Q: The target is a DUF4326 domain-containing protein, with this sequence: MKPDITVVNKHHKAVGEYIGRGSPLGNPIPINNEIGDTRTVVIAKYKVWLDQKIADEDPVVCNELNRLAHIVMQDKPLRLVCYCKPQACHGDVIRAVLLKALKDLK

The starting minibinder is: GPPPAAWADAPSAGESPEQIAAGNAAMAIFLELPLEDLKAWVDSEEYDEKYGKDQPNLKAAFKEYIASKQ

Predicted structure:
């Protein structure tokens, strides 16, 4: 009934769905503190990027989002795996998108 | 070796626990607030005091998101 989506760090021996570089939902925007592209800035830019991919119905991004949503629709826990936690990352954005999409289906 | 620290899907070197906590809090607000509340928050004294000190790129990034929703 309640969706269970958590962003987890791979170094904590987490098993789940990889969302880091090389995956369909990987964050293409690098951190560069010298020009002010801090972690939080980059994640905000990722949110714009992801929303645009969804609006454009990009098949690579949308197929992966649908695959992840299907796991949650089966009442299975979804673990979004990266290397970032406890720091914020693009996984927090993906979690928010999936939670909203699942809420809208009710 | 570990992935280069230049990517947001990996830990970044040089962040204090305080910076990590502040970044996490700002992101939680950004992702949770309705659009109208987010507009008000970004321009607030609270934002400037807690999250916006010498970070014009952060405010600009949040405003870019807000503009993308109009």
């Amino acid at each position: 009934m309640k969706p269970d989506i958590t962003v987890v760090n791979k170094h904590h021996k987490a098993v789940g769905e990889y969302i880091g570089r090389g995956s369909p939902l990987g964050n293409p925007i690098p951190i560069n503190n010298e020009i002010g592209d801090t972690r939080t800035v980059v994640i905000a830019k990722y949110k714009v990027w992801l929303d645009q991919k969804i609006a454009d119905e990009d098949p690579v991004v949308c197929n992966e989002l649908n695959r992840l949503a299907h796991i949650v629709m089966q009442d299975k826990p979804l673990r979004l795996v990266c290397y970032c936690k406890p720091q914020a990352c693009h996984g927090d954005v993906i979690r928010a998108v999936l939670l909203k999409a699942l809420k809208d289906l009710k | 070796g570990p992935p280069p620290a230049a990517w947001a899907d990996a830990p970044s070197a040089g962040e204090s626990p305080e910076q990590i906590a502040a970044g996490n809090a700002a992101m939680a607000i950004f992702l949770e607030l309705p659009l109208e509340d987010l507009k008000a928050w970004v321009d607030s004294e609270e934002y400037d005091e807690k999250y916006g000190k010498d970070q014009p790129n952060l405010k600009a990034a949040f405003k870019e998101y807000i503009a993308s929703k109009q």

All structures and outcomes discussed here are computed predictions rather than measurements, and real binding may differ.

The first round is I20->H. Binder I20, in helix 1, rests against target Q87. What happens?

A: The predicted loss is large. The variant cannot be placed reliably on the target, so there are no new contacts to explain it. I20 stays.

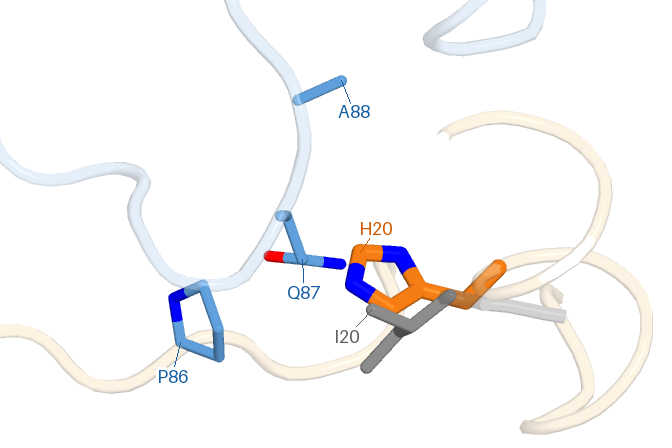
I20->H laid onto the earlier pose, with the old side chain gray, the new one orange, and target P86, Q87 and A88 blue. Only one of the repeated predictions is pictured each time, with dashes for its possible hydrogen bonds; some don't hold up in repeat predictions, and the text doesn't count them.

Q: What about L31->Y + K69->H? L31 in helix 1 touches target D92 and V93, while K69 in helix 4 forms a salt bridge with target D51.

A: The modelled interaction gets much weaker, so both are dropped. Y31 keeps the same neighbours, and H69 hydrogen-bonds to D51. The bulkier tyrosine or the lost charge pair could be responsible.

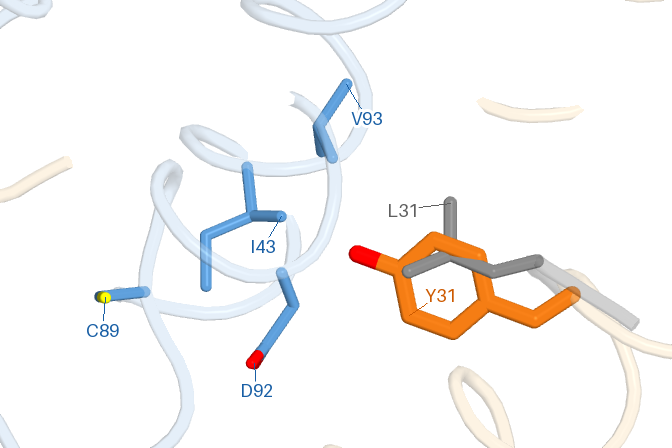
L31->Y beside target I43, C89, D92 and V93.

Q: And A10->T? This loop alanine hydrogen-bonds through its backbone to target R39.

A: It is predicted to be helpful and joins the parent sequence. T10 keeps that bond. Binder A13 gains a backbone hydrogen bond to target N33, and binder E15 moves from target Q87 to T38 and R39. The branched threonine may favor a different loop shape.

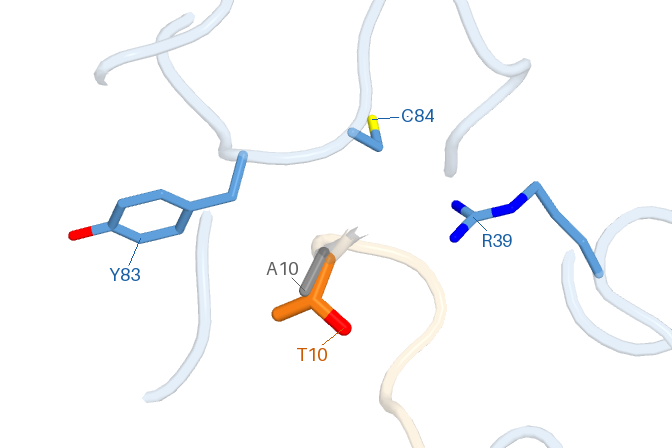
A10->T with target R39, Y83 and C84.

Q: How does Q55->M fare? Q55, in a loop, touches and hydrogen-bonds to target T38.

A: It is predicted to be harmless, with no advantage, so Q55 remains. Methionine lies against target T40 instead, perhaps offsetting the lost hydrogen bond with nonpolar contact.

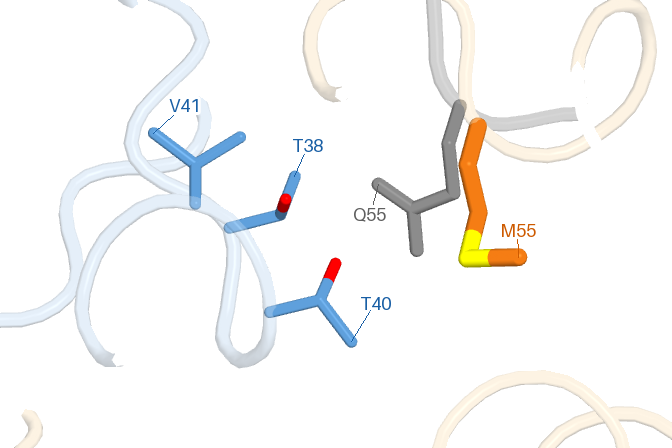
Q55->M near target T38, T40 and V41.

Q: Next is S12->Y + E15->Y. Both loop residues hydrogen-bond to target R39, and E15 also touches target T38.

A: The pair is predicted to impair binding severely and is discarded. Y12 leans on T38 and R39, Y15 only grazes T38, and the binder shifts. Two large rings probably fit poorly where polar links held the loop, though their effects can't be separated.

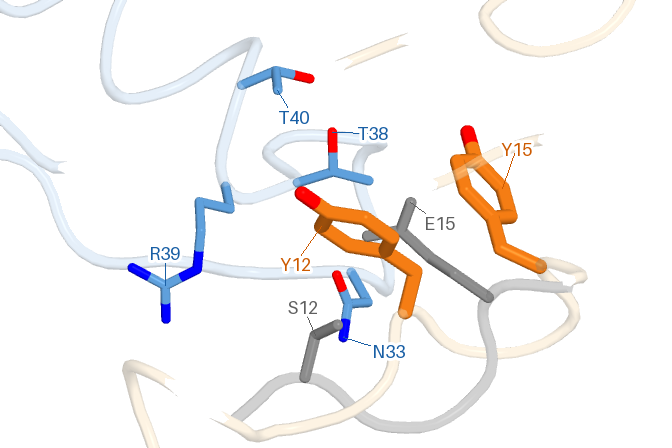
S12->Y + E15->Y near target N33, T38, R39 and T40, with the old binder laid onto the new pose.

Q: What of M27->I + D54->Y? M27 in helix 1 sits against target T40, I43 and A44. D54 in helix 3 has no lasting target contact.

A: The modelled interaction gets stronger, and both enter the parent sequence. I27 meets target T40, I43 and A88, while Y54 still has no steady partner. Compact isoleucine plausibly suits this largely nonpolar patch, but either mutation could contribute.

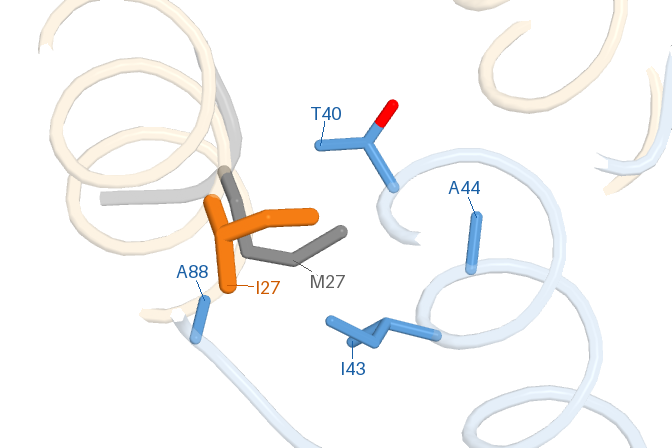
M27->I against target T40, I43, A44 and A88.

Q: And F30->L? F30 in helix 1 lies across target A44 and K47.

A: This is a large predicted loss, so F30 is kept. Leucine reaches A44 alone, and binder K69 ends up near the like-charged K47. The ring seems needed to cover the hydrocarbon part of that target lysine.

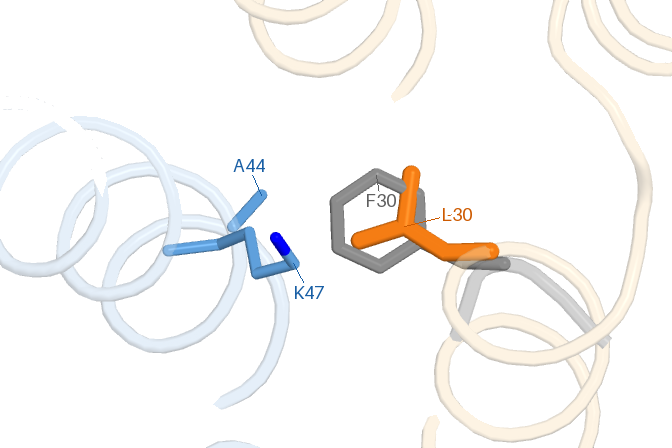
F30->L facing target A44 and K47.

Q: What does Y65->H do? Y65 in helix 4 rests on target K47 and V48.

A: It is predicted to be harmful, and Y65 stays. Histidine touches both residues, but its smaller, more polar ring probably covers them less well. Binder K69 again comes close to target K47.

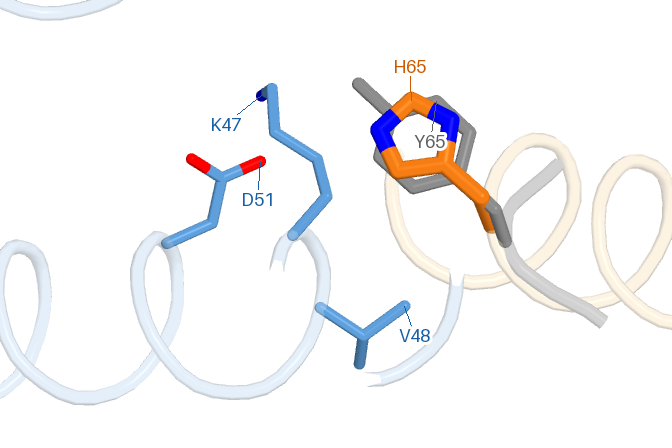
Y65->H with target K47, V48 and D51.

Q: How about I27->F, where isoleucine contacts target T40, I43 and A88?

A: The modelled interaction becomes far weaker, so I27 remains. F27 touches target T40, I43 and A44, while binder F30 loses its hold on A44. A rigid ring here may crowd its neighbour.

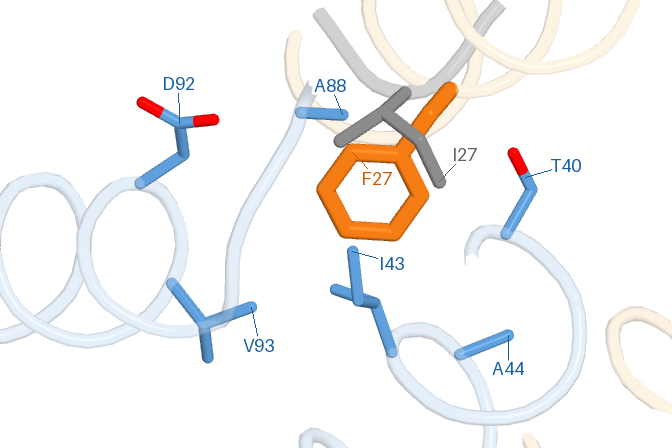
I27->F among target T40, I43, A44, A88, D92 and V93.

Q: G23 in helix 1 only brushes target T40. What comes of G23->H?

A: It is predicted to be very harmful and is not kept. Histidine touches target R39 and hydrogen-bonds to T40, but binder W7, D9 and N24 lose contacts. Glycine probably lets the helix sit close, so added bulk costs more than the new contacts return.

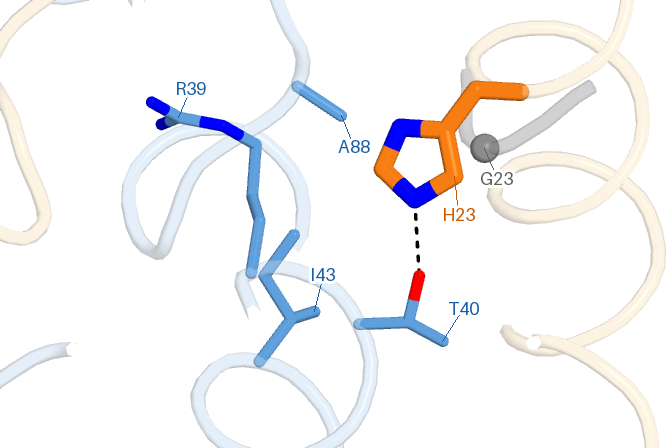
G23->H near target R39, T40, I43 and A88.

Q: And A61->G? A61 in helix 4 touches target V41.

A: Predicted binding hardly changes, and the parent sequence keeps A61. Glycine just skims target A44, while binder S68 picks up target V48. The methyl contact appears dispensable.

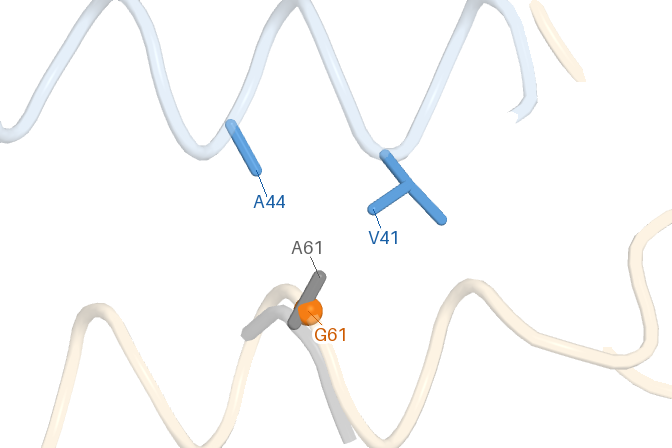
A61->G beside target V41 and A44.

Q: What about P2->G + K69->M? Loop residue P2 has no stable partner, and K69 pairs with target D51.

A: Together they are predicted to impair binding, and neither is kept. G2 remains free, and M69 scarcely reaches D51. The missing salt bridge is the likelier cause, though this round alone can't establish that.

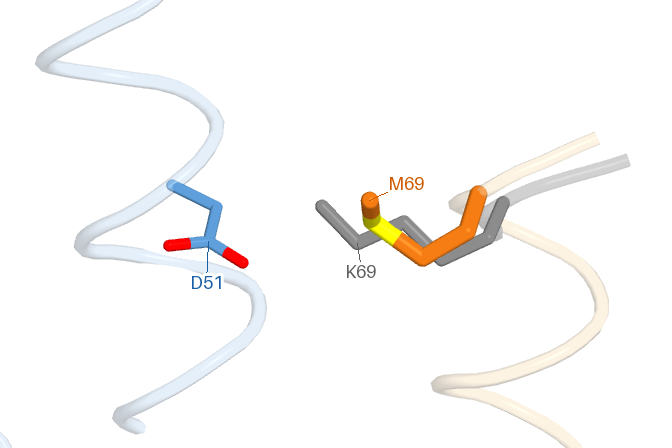
K69->M opposite target D51.

Q: Then N24->F? N24 in helix 1 hydrogen-bonds to the target backbone at P86 and A88 and touches Q87.

A: The predicted loss is large, so N24 stays. Phenylalanine only rests on A88, and several binder loop contacts go. Its ring cannot make the amide's hydrogen bonds, which likely anchor the helix.

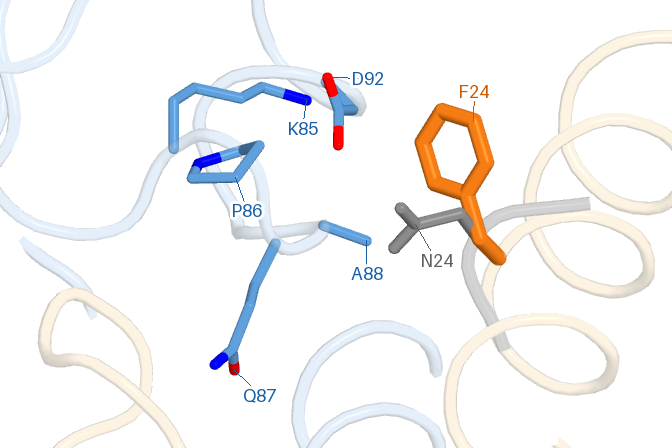
N24->F with target K85, P86, Q87, A88 and D92.

Q: What happens with I27->R, again replacing the isoleucine on target T40, I43 and A88?

A: It is predicted to be harmless but no better, leaving I27 in place. Arginine keeps I43 and A88 and forms a salt bridge with target D92. Its flexible stem may fit where a rigid ring doesn't.

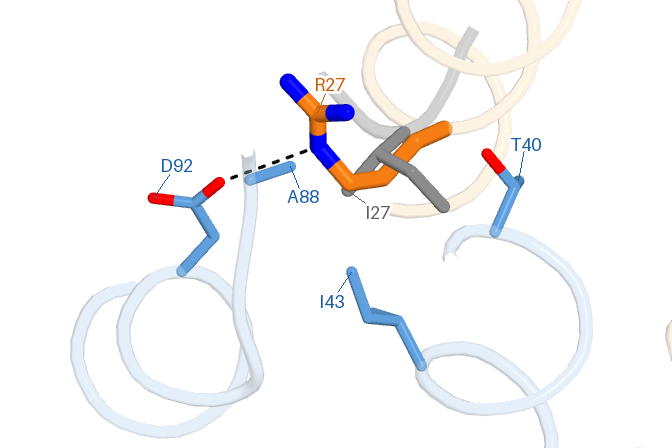
I27->R among target T40, I43, A88 and D92.

Q: And A6->P + W7->D? In the loop, A6 shares a backbone hydrogen bond with target I31, and W7 lies on target R21, P28, I29 and P30.

A: The modelled interaction is about the same, so the parent sequence stands. P6 loses the bond, and D7 forms a salt bridge with R21. That charge pair may compensate, or this stretch may contribute little.

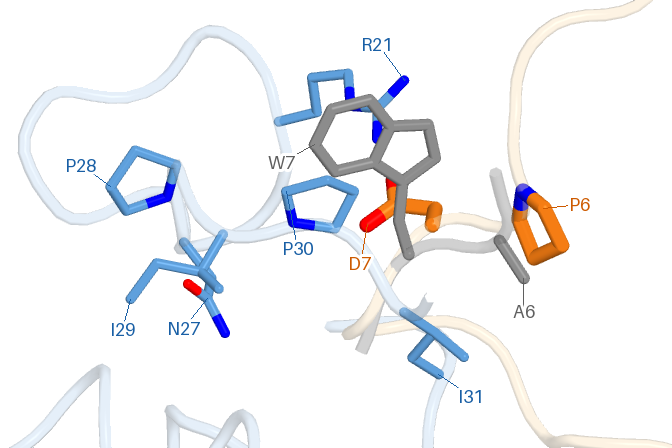
A6->P + W7->D near target R21, N27, P28, I29, P30 and I31.

Q: What about P2->G alone, at that proline with no stable partner?

A: It is neutral in the prediction and is not carried forward. Glycine makes no lasting contact either. This points to K69->M as the source of the earlier paired loss.

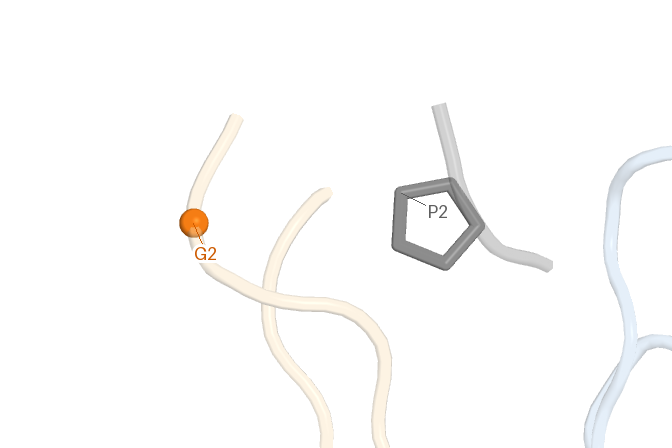
P2->G with the old binder laid onto the new pose and no target residue close enough to draw.

Q: How does S12->R do? S12 hydrogen-bonds to target R39 and, through its backbone, to target Q87.

A: It is predicted to improve binding and enters the parent sequence. R12 itself holds no steady target contact. Binder E15 gains a salt bridge with R39, while binder A6 and W7 lose contacts. The benefit may be indirect, with a rearranged loop letting E15 pair with R39.

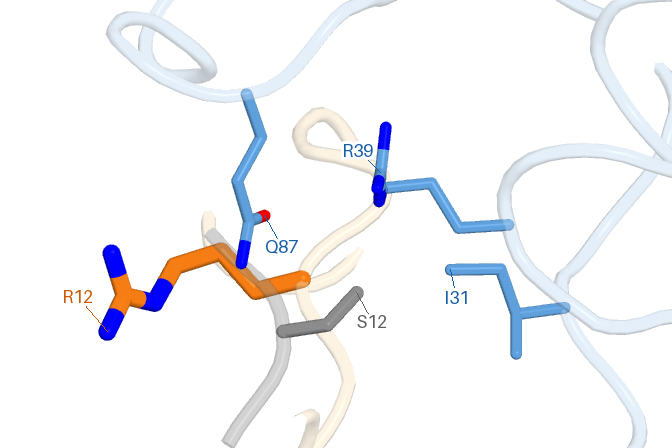
S12->R with target I31, R39 and Q87.

Q: And T10->D + L31->M? T10 now only grazes target I31, Y83 and C84, while binder L31 nestles against target K47, D92, V93 and A96.

A: The result is a predicted loss, and both are dropped. D10 has no steady contact, M31 retains only V93, and binder N24 loses its bond to target P86. Branched leucine probably fills this site better, but the aspartate may share the blame.

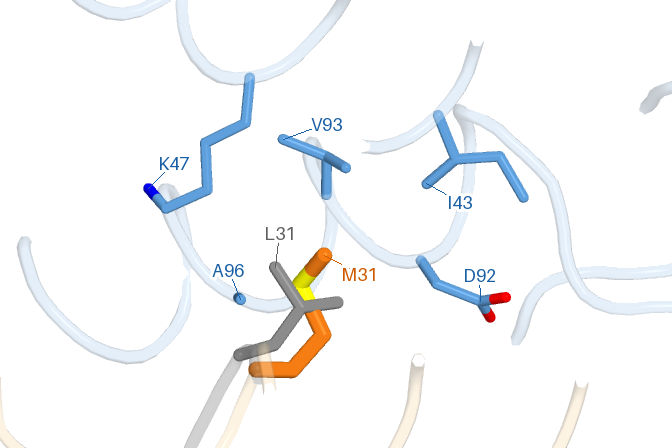
L31->M beside target I43, K47, D92, V93 and A96.

Q: Which design comes out best overall?

A: The one carrying A10->T + S12->R + M27->I + D54->Y, a large predicted gain over the start with a confidently modelled interface. Its sequence is: GPPPAAWADTPRAGESPEQIAAGNAAIAIFLELPLEDLKAWVDSEEYDEKYGKYQPNLKAAFKEYIASKQ

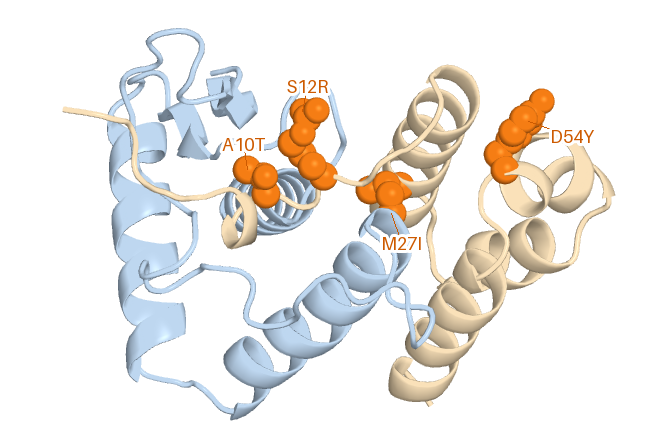
The final complex, with the target pale blue, the binder pale orange and the side chains that differ from the start as orange spheres.

Q: What does this target want from a binder?

A: The predictions favor two helices covering the target surface from T40 to V48 and reaching A88 and V93. On binder helix 1, they favor isoleucine at 20, tiny glycine at 23, a hydrogen-bonding amide at 24, isoleucine or flexible arginine at 27, an aromatic ring at 30 and probably leucine at 31. On helix 4, L58 and F62 supply nonpolar contact, although neither is varied, and position 65 prefers tyrosine to histidine.

Charge pairs flank this core: binder E15 with target R39, and binder K69 with target D51. Binder T10 and R12 seem to help through loop shape, while positions 2, 6, 7, 55 and 61 tolerate the changes tried.

The predictions disfavor rings at binder positions 20, 23, 24 and 27, paired tyrosines at 12 and 15, smaller side chains at 30 and 65, and, most likely, removing the positive charge at 69.